A minibinder for a bacterial imine deaminase, mutation by mutation

The starting design is a 78-residue minibinder that lays a sheet of strands across two helices and an adjoining loop of its target, a bacterial reactive intermediate/imine deaminase. Every structure and binding outcome here comes from computation, and none is measured.

Target sequence: MVRKQIRPETGPKSVGPYSMGLLIDNTVYVSGQLPIDATSNLVAEDIVKQTIQTIENMEHILEASGLSLSDVVKTTVYLTDFEDFDKMNQMYAIYFSYPYPARSCIEVSRLPKNAKISIECVAIAREDMEFEEEDDEACEGCCCD

Starting binder: QRIKDSVIIEEKIGDTTFSYVWRIKRPDRIVVSEIKNGKFIIYIFEGDKPALVFGGSASDSYITRLKERAIEKVKANQ

Co-folded model of the target and the binder:
């Protein structure tokens, strides 16, 4: 069984005990993305800019494993205000194409960084893709790199 | 009008608001929102593919004219 953490070279980094993306055999799980830049700053106050940044952060993680948004089969959209749904949905429609991912959209009380939106996803790699199983170093802070 | 690699153009005609959105690198795929009296209809135009319509319906002639207008917005904003 292939089990590999996805670590993009650029963009937001995880700030806790979680993977930005995790590959299990042919399935990629992407953590809930926030509308933050590489320095962990919220990009804007408005939902349109936040939706764009959130989806592009997700796209960046997928691309680090050779996948694209077209490989996404499930999304979960978290909004702090359903009045933002139509604007989110229009931006979402730019990035996802037929056949669309299965989707849940949920209104929540708050998101980290006071974001208006967060999106997580599951993607399935094509059968002709092959992933190398790599041993991560099991060194507790004493190895280089 | 430009946000990262996306372009957003809004146009109000009478009591209807149209929003045209595309990615700069994918100008052949245009998402149009038509908002009238709280009704939100989304049209997706991509190359020569049949248009996709969500949230409502429209005649083929209306959809064709809307696609032409969307393409004009892309050309005007290149």
């Amino acid at each position: 069984m292939v089990r590999k953490q996805i670590r993009p070279e650029t963009g937001p980094k995880s700030v806790g005990p979680y993977s930005m993306g995790l590959l299990i055999d042919n399935t990629v799980y992407v953590s809930g993305q926030l509308p933050i830049d590489a320095t962990s700053n919220l990009v804007a106050e408005d939902i349109v800019k936040q939706t764009i940044q959130t989806i592009e952060n997700m796209e960046h993680i997928l691309e680090a494993s050779g996948l694209s948004l077209s490989d996404v089969v499930k999304t979960t959209v978290y909004l702090t205000d359903f009045e933002d749904f139509d604007k989110m949905n229009q931006m979402y429609a730019i990035y996802f194409s037929y056949p669309y991912p299965a989707r849940s959209c949920i209104e929540v009380s708050r998101l980290p960084k006071n974001a208006k939106i967060s999106i997580e996803c599951v993607a399935i790699a094509r059968e002709d893709m092959e992933f190398e199983e790599e041993d991560d170093e099991a060194c507790e802070g004493c190895c280089c790199d | 009008q430009r946000i990262k690699d996306s372009v957003i153009i809004e146009e109000k005609i009478g009591d209807t608001t149209f929003s045209y959105v595309w990615r700069i690198k994918r100008p052949d795929r245009i998402v149009v929102s038509e908002i009238k009296n709280g009704k939100f209809i989304i049209y997706i135009f991509e190359g020569d593919k049949p248009a996709l319509v969500f949230g409502g319906s429209a005649s083929d002639s209306y959809i064709t004219r809307l696609k032409e207008r969307a393409i004009e917005k892309v050309k005007a904003n290149q």

At the centre, binder Ile8, Val21 and Val31 cover a nonpolar patch formed by target Met91, Ala93 and Ile94, while binder Ser19 and Ser33 hydrogen-bond to target Gln90. On one flank, binder Ile3 rests on target Lys49 and Ile52, and binder Lys4 and Arg23 meet the acidic patch at target Glu56 and Glu59. Elsewhere, binder Arg29 hydrogen-bonds to the target's backbone, and binder Phe40 and Phe54 lie against target Asp86 and Tyr100, respectively. Each mutant is compared with the parent sequence, the best binder design up to that point.

What does Val31→Asp do in the binder's fourth strand?

Prediction: Binding is expected to be far weaker. Valine sits against target Ala93 and Ile94, and with aspartate the model finds no reliable placement for the binder. Burying a charge against nonpolar side chains probably costs too much.

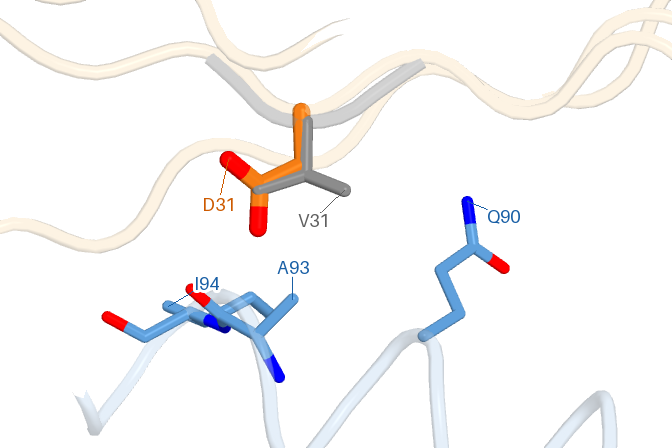
Val31→Asp overlaid on the parent's pose, with the old side chain gray, the new one orange, and target Gln90, Ala93 and Ile94 blue. These views use one predicted model apiece and draw its polar contacts as dashes; only those that persist from model to model count as bonds in the text.

How does Ser33→Trp fare on the same strand?

Prediction: The mutant is a poorer predicted binder. Serine hydrogen-bonds to target Gln90, whereas the tryptophan version has no dependable docking. The large ring replaces a useful hydroxyl and may also crowd the interface.

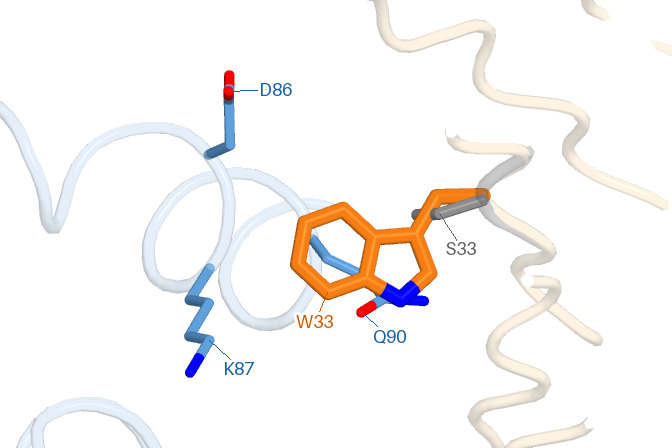
Ser33→Trp on the parent's pose, with target Asp86, Lys87 and Gln90.

What about Lys4→Tyr in a loop, together with Arg23→Leu in the third strand?

Prediction: The pair is predicted to be harmless, with no gain, so the parent sequence stays. Both positions give up their salt bridges, but Tyr4 leans on target Glu56 and Leu23 still covers target Ile94 and Tyr95. The binder shifts, its Ile3 losing contact and its Arg29 gaining a hydrogen bond to the backbone of target Ile94. These salt bridges seem dispensable here.

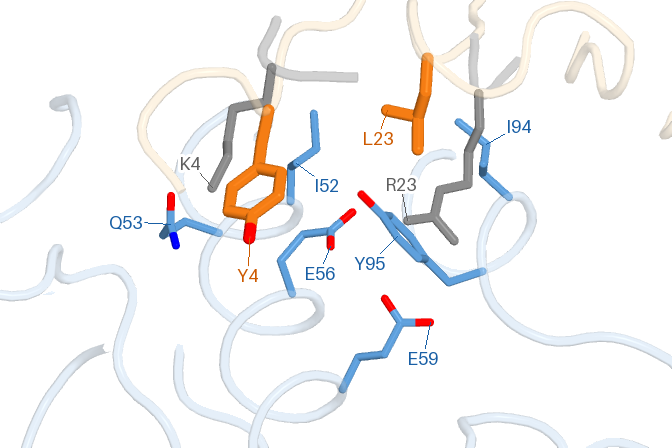
Lys4→Tyr and Arg23→Leu, with target Ile52, Gln53, Glu56, Glu59, Ile94 and Tyr95.

What follows from Ile8→Trp in the second strand plus Arg29→Met in the fourth?

Prediction: This mutant is less likely to bind, by the model. Ile8 touches target Met91 in the parent, and Arg29 bonds to the backbone of target Ala93 and Phe96. The mutant cannot be placed with confidence, and either tryptophan's bulk or methionine's lack of side-chain hydrogen-bond donors could be responsible.

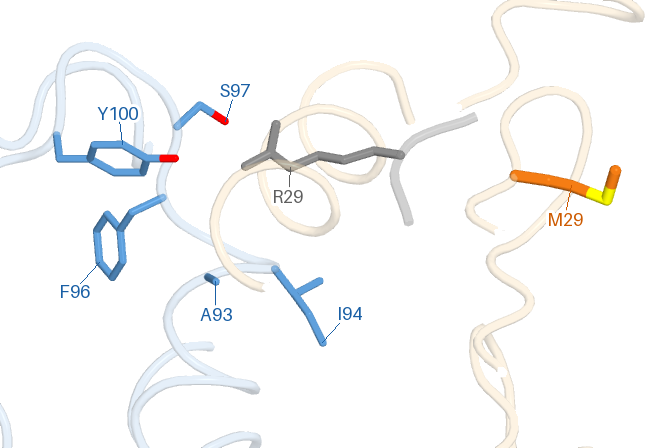
Arg29→Met on the parent's pose, with target Ala93, Ile94, Phe96, Ser97 and Tyr100.

What is the effect of Tyr20→Ser in the third strand?

Prediction: The mutation is predicted to be helpful, and it joins the parent sequence. Tyrosine only grazes target Gln90 and serine makes no lasting contact, so local interactions do not explain the gain. The effect may be indirect: binder Lys25 now forms a salt bridge with target Glu59, and binder Leu52 meets target Tyr100.

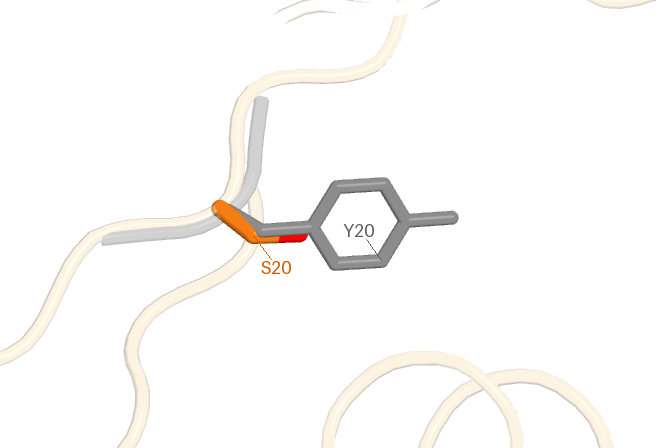
Tyr20→Ser, with no target residue near enough to draw.

How does the design respond to Ser6→Val in the second strand?

Prediction: Predicted binding is stronger, and Val6 is carried forward. Serine's hydrogen bond to target Tyr95 gives way to nonpolar contact with target Ile52 and Ile94, while binder Arg23 renews its salt bridge with target Glu56. Valine suits a strand and probably matches these two isoleucines better than a hydroxyl does.

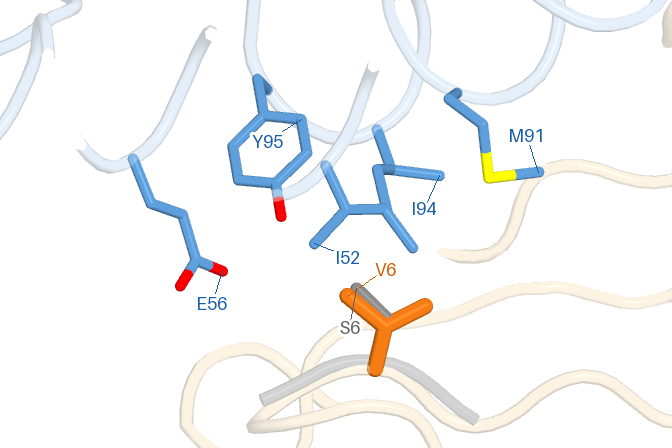
Ser6→Val, with target Ile52, Glu56, Met91, Ile94 and Tyr95.

What happens with Arg29→Ala in the fourth strand?

Prediction: The mutant is a much poorer predicted binder. Arginine reaches the target's backbone where a helix runs into a loop, and also rests on target Ser97. Alanine has neither that reach nor the donor groups, which may be why no convincing complex emerges.

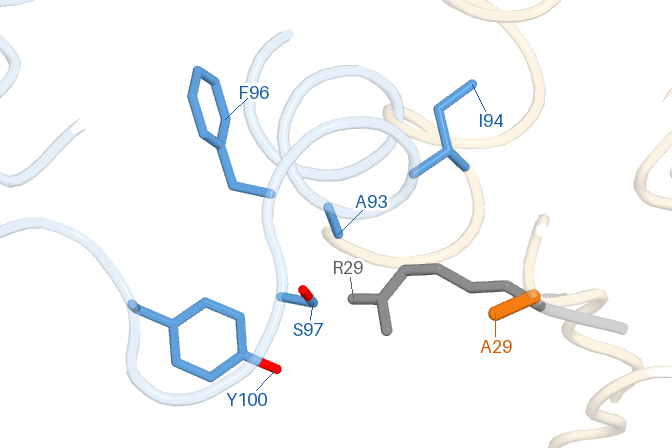
Arg29→Ala on the parent's pose, with target Ala93, Ile94, Phe96, Ser97 and Tyr100.

What comes of combining Val6→Ser with Arg23→Leu?

Prediction: Together they are predicted to be very harmful. Ser6 loses valine's contact with target Ile94 and scarcely reaches Ile52. Leu23 drops both salt bridges but keeps target Ile94 and Tyr95, and binder Arg29 picks up contacts with target Ile94. Undoing the helpful valine probably contributes, though the leucine's share cannot be separated.

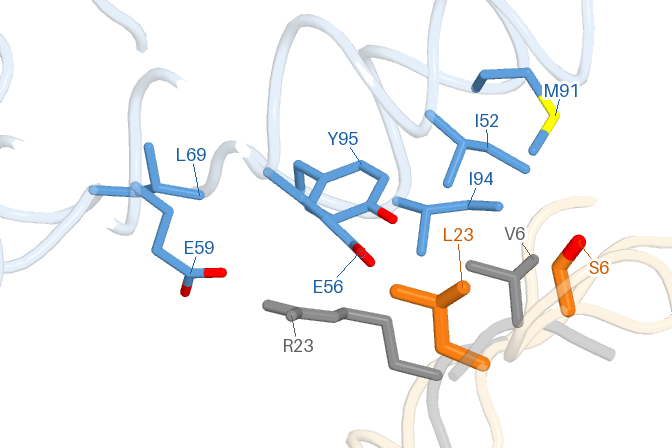
Val6→Ser and Arg23→Leu, with target residues including Ile52, Glu56, Glu59, Ile94 and Tyr95.

How does Arg29→Thr fare?

Prediction: By the model, this mutant is far less likely to bind. Arginine's bonds to the backbone of target Ala93 and Phe96 give way to an uncertain docking. Threonine can donate a hydrogen bond, but it is probably too short to deliver one here.

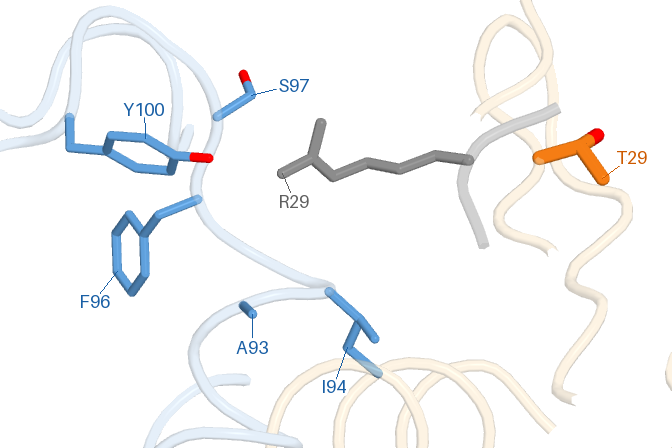
Arg29→Thr on the parent's pose, with target Ala93, Ile94, Phe96, Ser97 and Tyr100.

What does Ser33→Ile do, further along that strand?

Prediction: Predicted binding is much weaker. Serine both nestles against target Gln90 and hydrogen-bonds to it, while the isoleucine mutant has no trustworthy placement. Taken with the tryptophan result, this suggests that the site favors a small polar side chain.

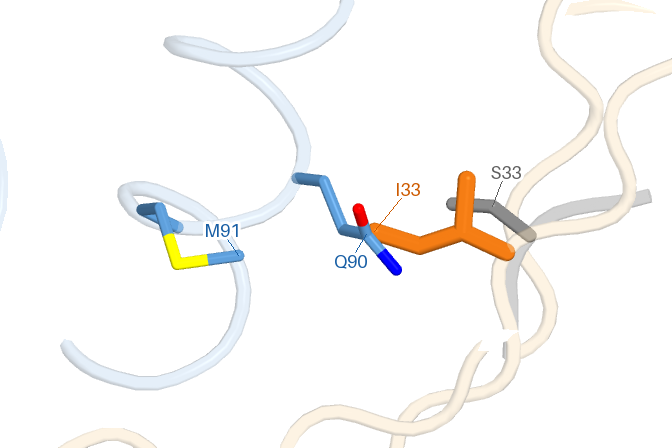
Ser33→Ile on the parent's pose, with target Gln90 and Met91.

What about Ile42→Leu in the fifth strand?

Prediction: The mutant is a better predicted binder and becomes the parent sequence. The side chain's contact moves from target Asn89 to Gln90, and binder Val31 gains both packing and a backbone hydrogen bond with that glutamine. Leucine is the same size as isoleucine but branches further out, which may let the sheet settle more snugly on the helix.

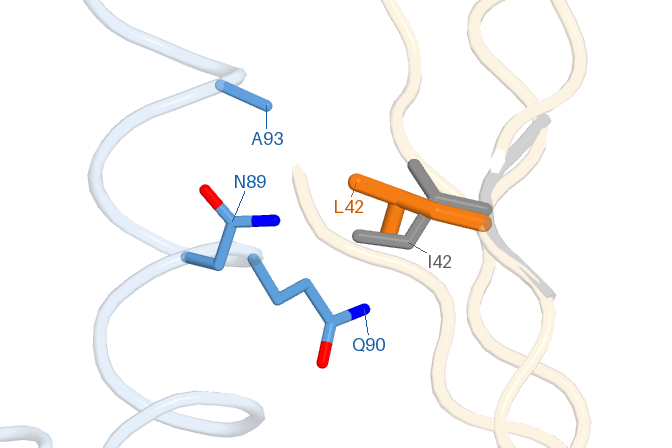
Ile42→Leu, with target Asn89, Gln90 and Ala93.

What happens when Val21→Ala in the third strand accompanies Ile44→Val in the fifth?

Prediction: The mutant is more likely to bind, by the model, and both mutations are kept. Ala21 retains target Ile94 but lets go of Gln90 and Met91, while position 44 only brushes target Ala93 and Tyr100 either way. Binder Ile8 gains contact with target Met91, binder Lys4 meets target Gln53, and binder Val6 trades target Ile94 for Tyr95. Smaller side chains may let their neighbours approach, but neither mutation can be credited alone.

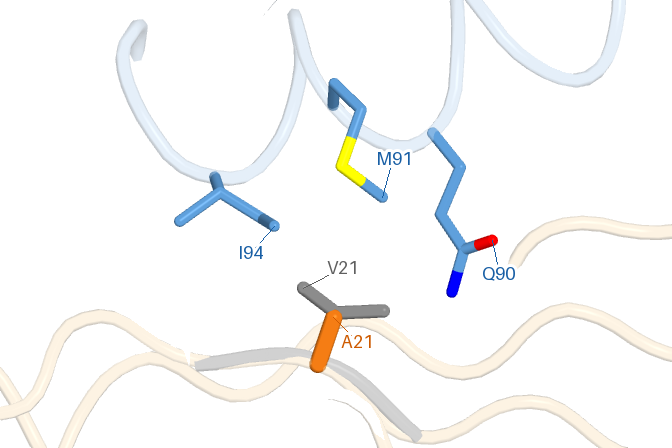
Val21→Ala, with target Gln90, Met91 and Ile94.

What is the effect of Asp5→Asn in the loop after the first strand?

Prediction: Predicted binding is about the same, and Asp5 stays. Both side chains make only glancing contact with target Glu56, so there is probably little charge repulsion to relieve. Binder Lys4 gains a hydrogen bond to target Gln53, while binder Arg29 loses one to the backbone of target Tyr95.

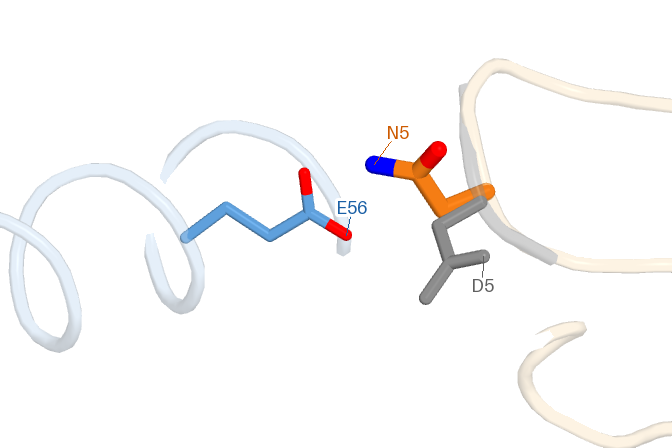
Asp5→Asn, with target Glu56.

How do Arg29→Phe and, in the fifth strand, Phe40→Asp fare together?

Prediction: The pair is predicted to be severely harmful. In the parent, Arg29 now hydrogen-bonds to target Ser97 and the backbone of target Ile94 and Tyr95, and Phe40 lies on target Asp86. The mutant yields no credible complex. A phenyl ring cannot replace those bonds, and the new aspartate may repel target Asp86, so either change could account for the loss.

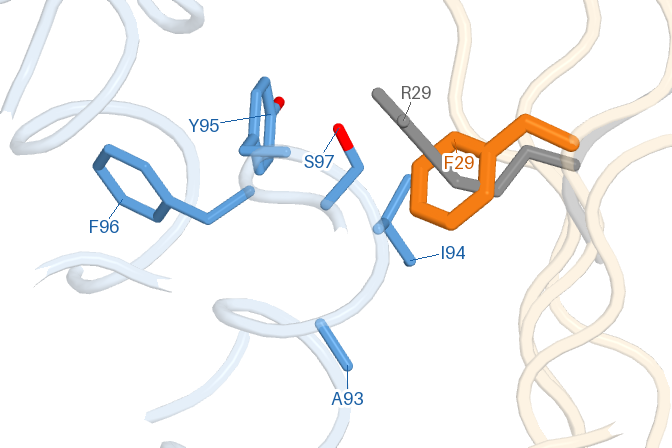
Arg29→Phe on the parent's pose, with target Ala93, Ile94, Tyr95, Phe96 and Ser97.

What follows from Asp5→Glu plus Ala21→Leu?

Prediction: The result is a far poorer predicted binder. Glu5 loses aspartate's faint contact with target Glu56, and Leu21 touches target Ile94 just as alanine does. Binder Lys4 no longer rests against target Gln53 and Glu56, and binder Val6 leaves target Tyr95. The larger leucine might prop this flank away, though the glutamate could contribute too.

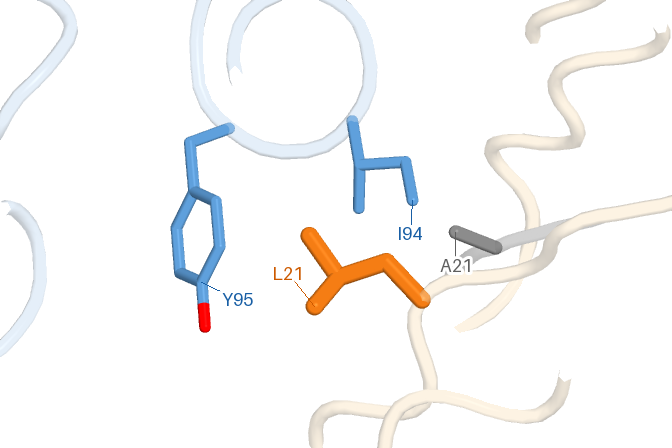
Ala21→Leu with the parent laid onto the mutant's pose, beside target Ile94 and Tyr95.

What does Lys4→Arg do in the loop?

Prediction: The mutation is predicted to be harmless, but it brings no benefit and is not kept. Arginine preserves the salt bridge with target Glu56, adding contact with target Ile52 and a hydrogen bond to target Gln53. Extra polar contacts here may be worth little because water competes for them.

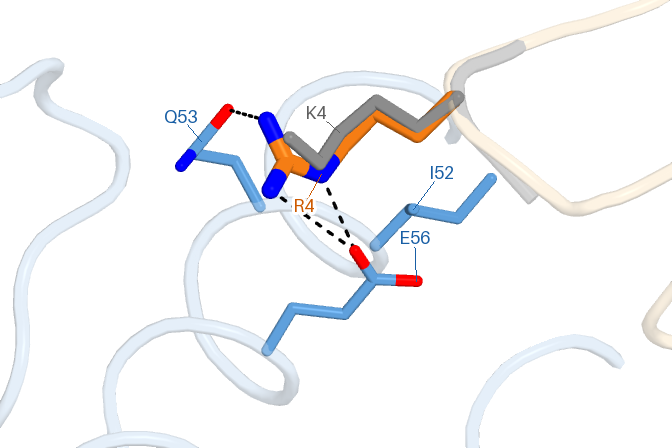
Lys4→Arg, with target Ile52, Gln53 and Glu56.

How does the design respond to Arg23→Met in the third strand?

Prediction: It is about as likely to bind, by the model, and the parent sequence stands. Methionine forfeits the salt bridges to target Glu56 and Glu59 but still covers target Ile94 and Tyr95. Binder Lys4 also slips off target Gln53, and binder Arg29 loses its bonds to the backbone of target Ile94 and Tyr95. Nonpolar contact seems to matter more than charge at position 23, though the contacts do not explain why the other losses are tolerated.

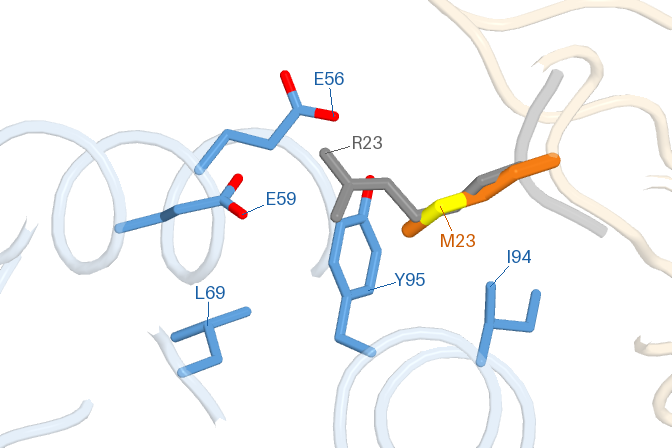
Arg23→Met, with target Glu56, Glu59, Leu69, Ile94 and Tyr95.

What about Phe40→Leu in the fifth strand with Phe54→Glu in the sixth?

Prediction: Predicted binding is far weaker. Leu40 maintains contact with target Asp86, but Glu54 hardly reaches target Tyr100, where phenylalanine sits in the parent. Hydrogen bonds also vanish from binder Arg29 to the backbone of target Tyr95 and from binder Ser33 to target Gln90. Losing the contact between aromatic rings is a plausible cause, although neither mutation is tested alone.

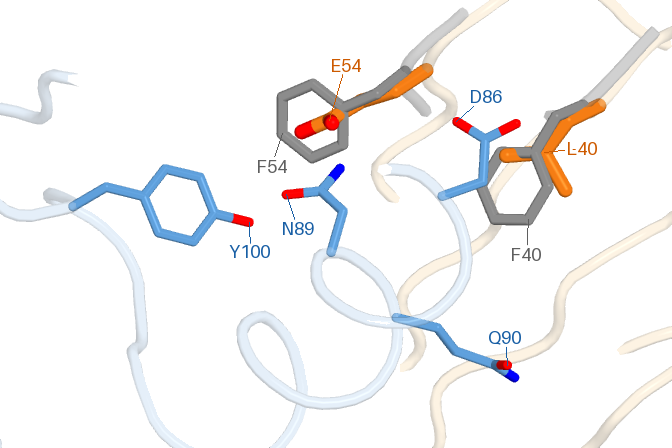
Phe40→Leu and Phe54→Glu, with target Asp86, Asn89, Gln90 and Tyr100.

The best design of the series carries Ser6→Val, Tyr20→Ser, Val21→Ala, Ile42→Leu and Ile44→Val. It is a far better predicted binder than the start, and its interface is modelled with confidence.

Final binder: QRIKDVVIIEEKIGDTTFSSAWRIKRPDRIVVSEIKNGKFILYVFEGDKPALVFGGSASDSYITRLKERAIEKVKANQ

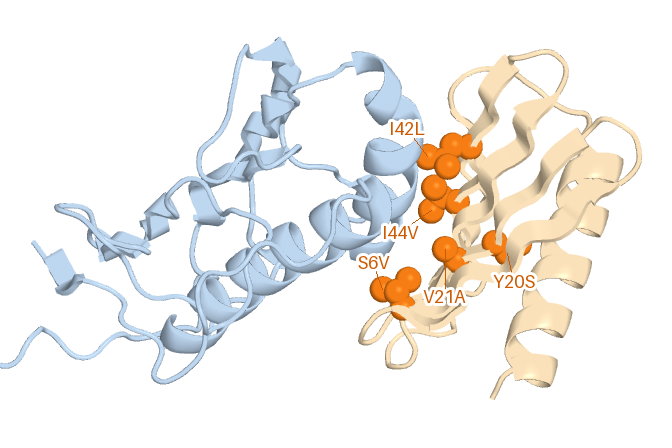
The final complex, with the target pale blue, the binder pale orange, and side chains that differ from the start as orange spheres.

Against this target, the predictions favor compact nonpolar side chains over the helices: binder Val31 on target Ala93 and Ile94, binder Val6 on target Ile52 and Tyr95, and binder Leu42 beside target Gln90. They also favor two polar anchors on the binder, a small serine at 33 facing target Gln90 and a long arginine at 29 reaching the backbone near target Ser97. Binder Ile8, Ala21, Val44, Phe40 and Phe54 belong to the preferred design too, but their evidence comes only from paired mutations.

Binder positions 4 and 23 are more forgiving, and their salt bridges appear optional, though every residue tried at 23 still covers target Ile94 and Tyr95. The changes to avoid, by the model, are a negative charge at binder position 31, a bulky nonpolar residue at 33 and a short side chain at 29. With less certainty, the predictions also discourage a large residue at 21 and acidic residues at 40 or 54.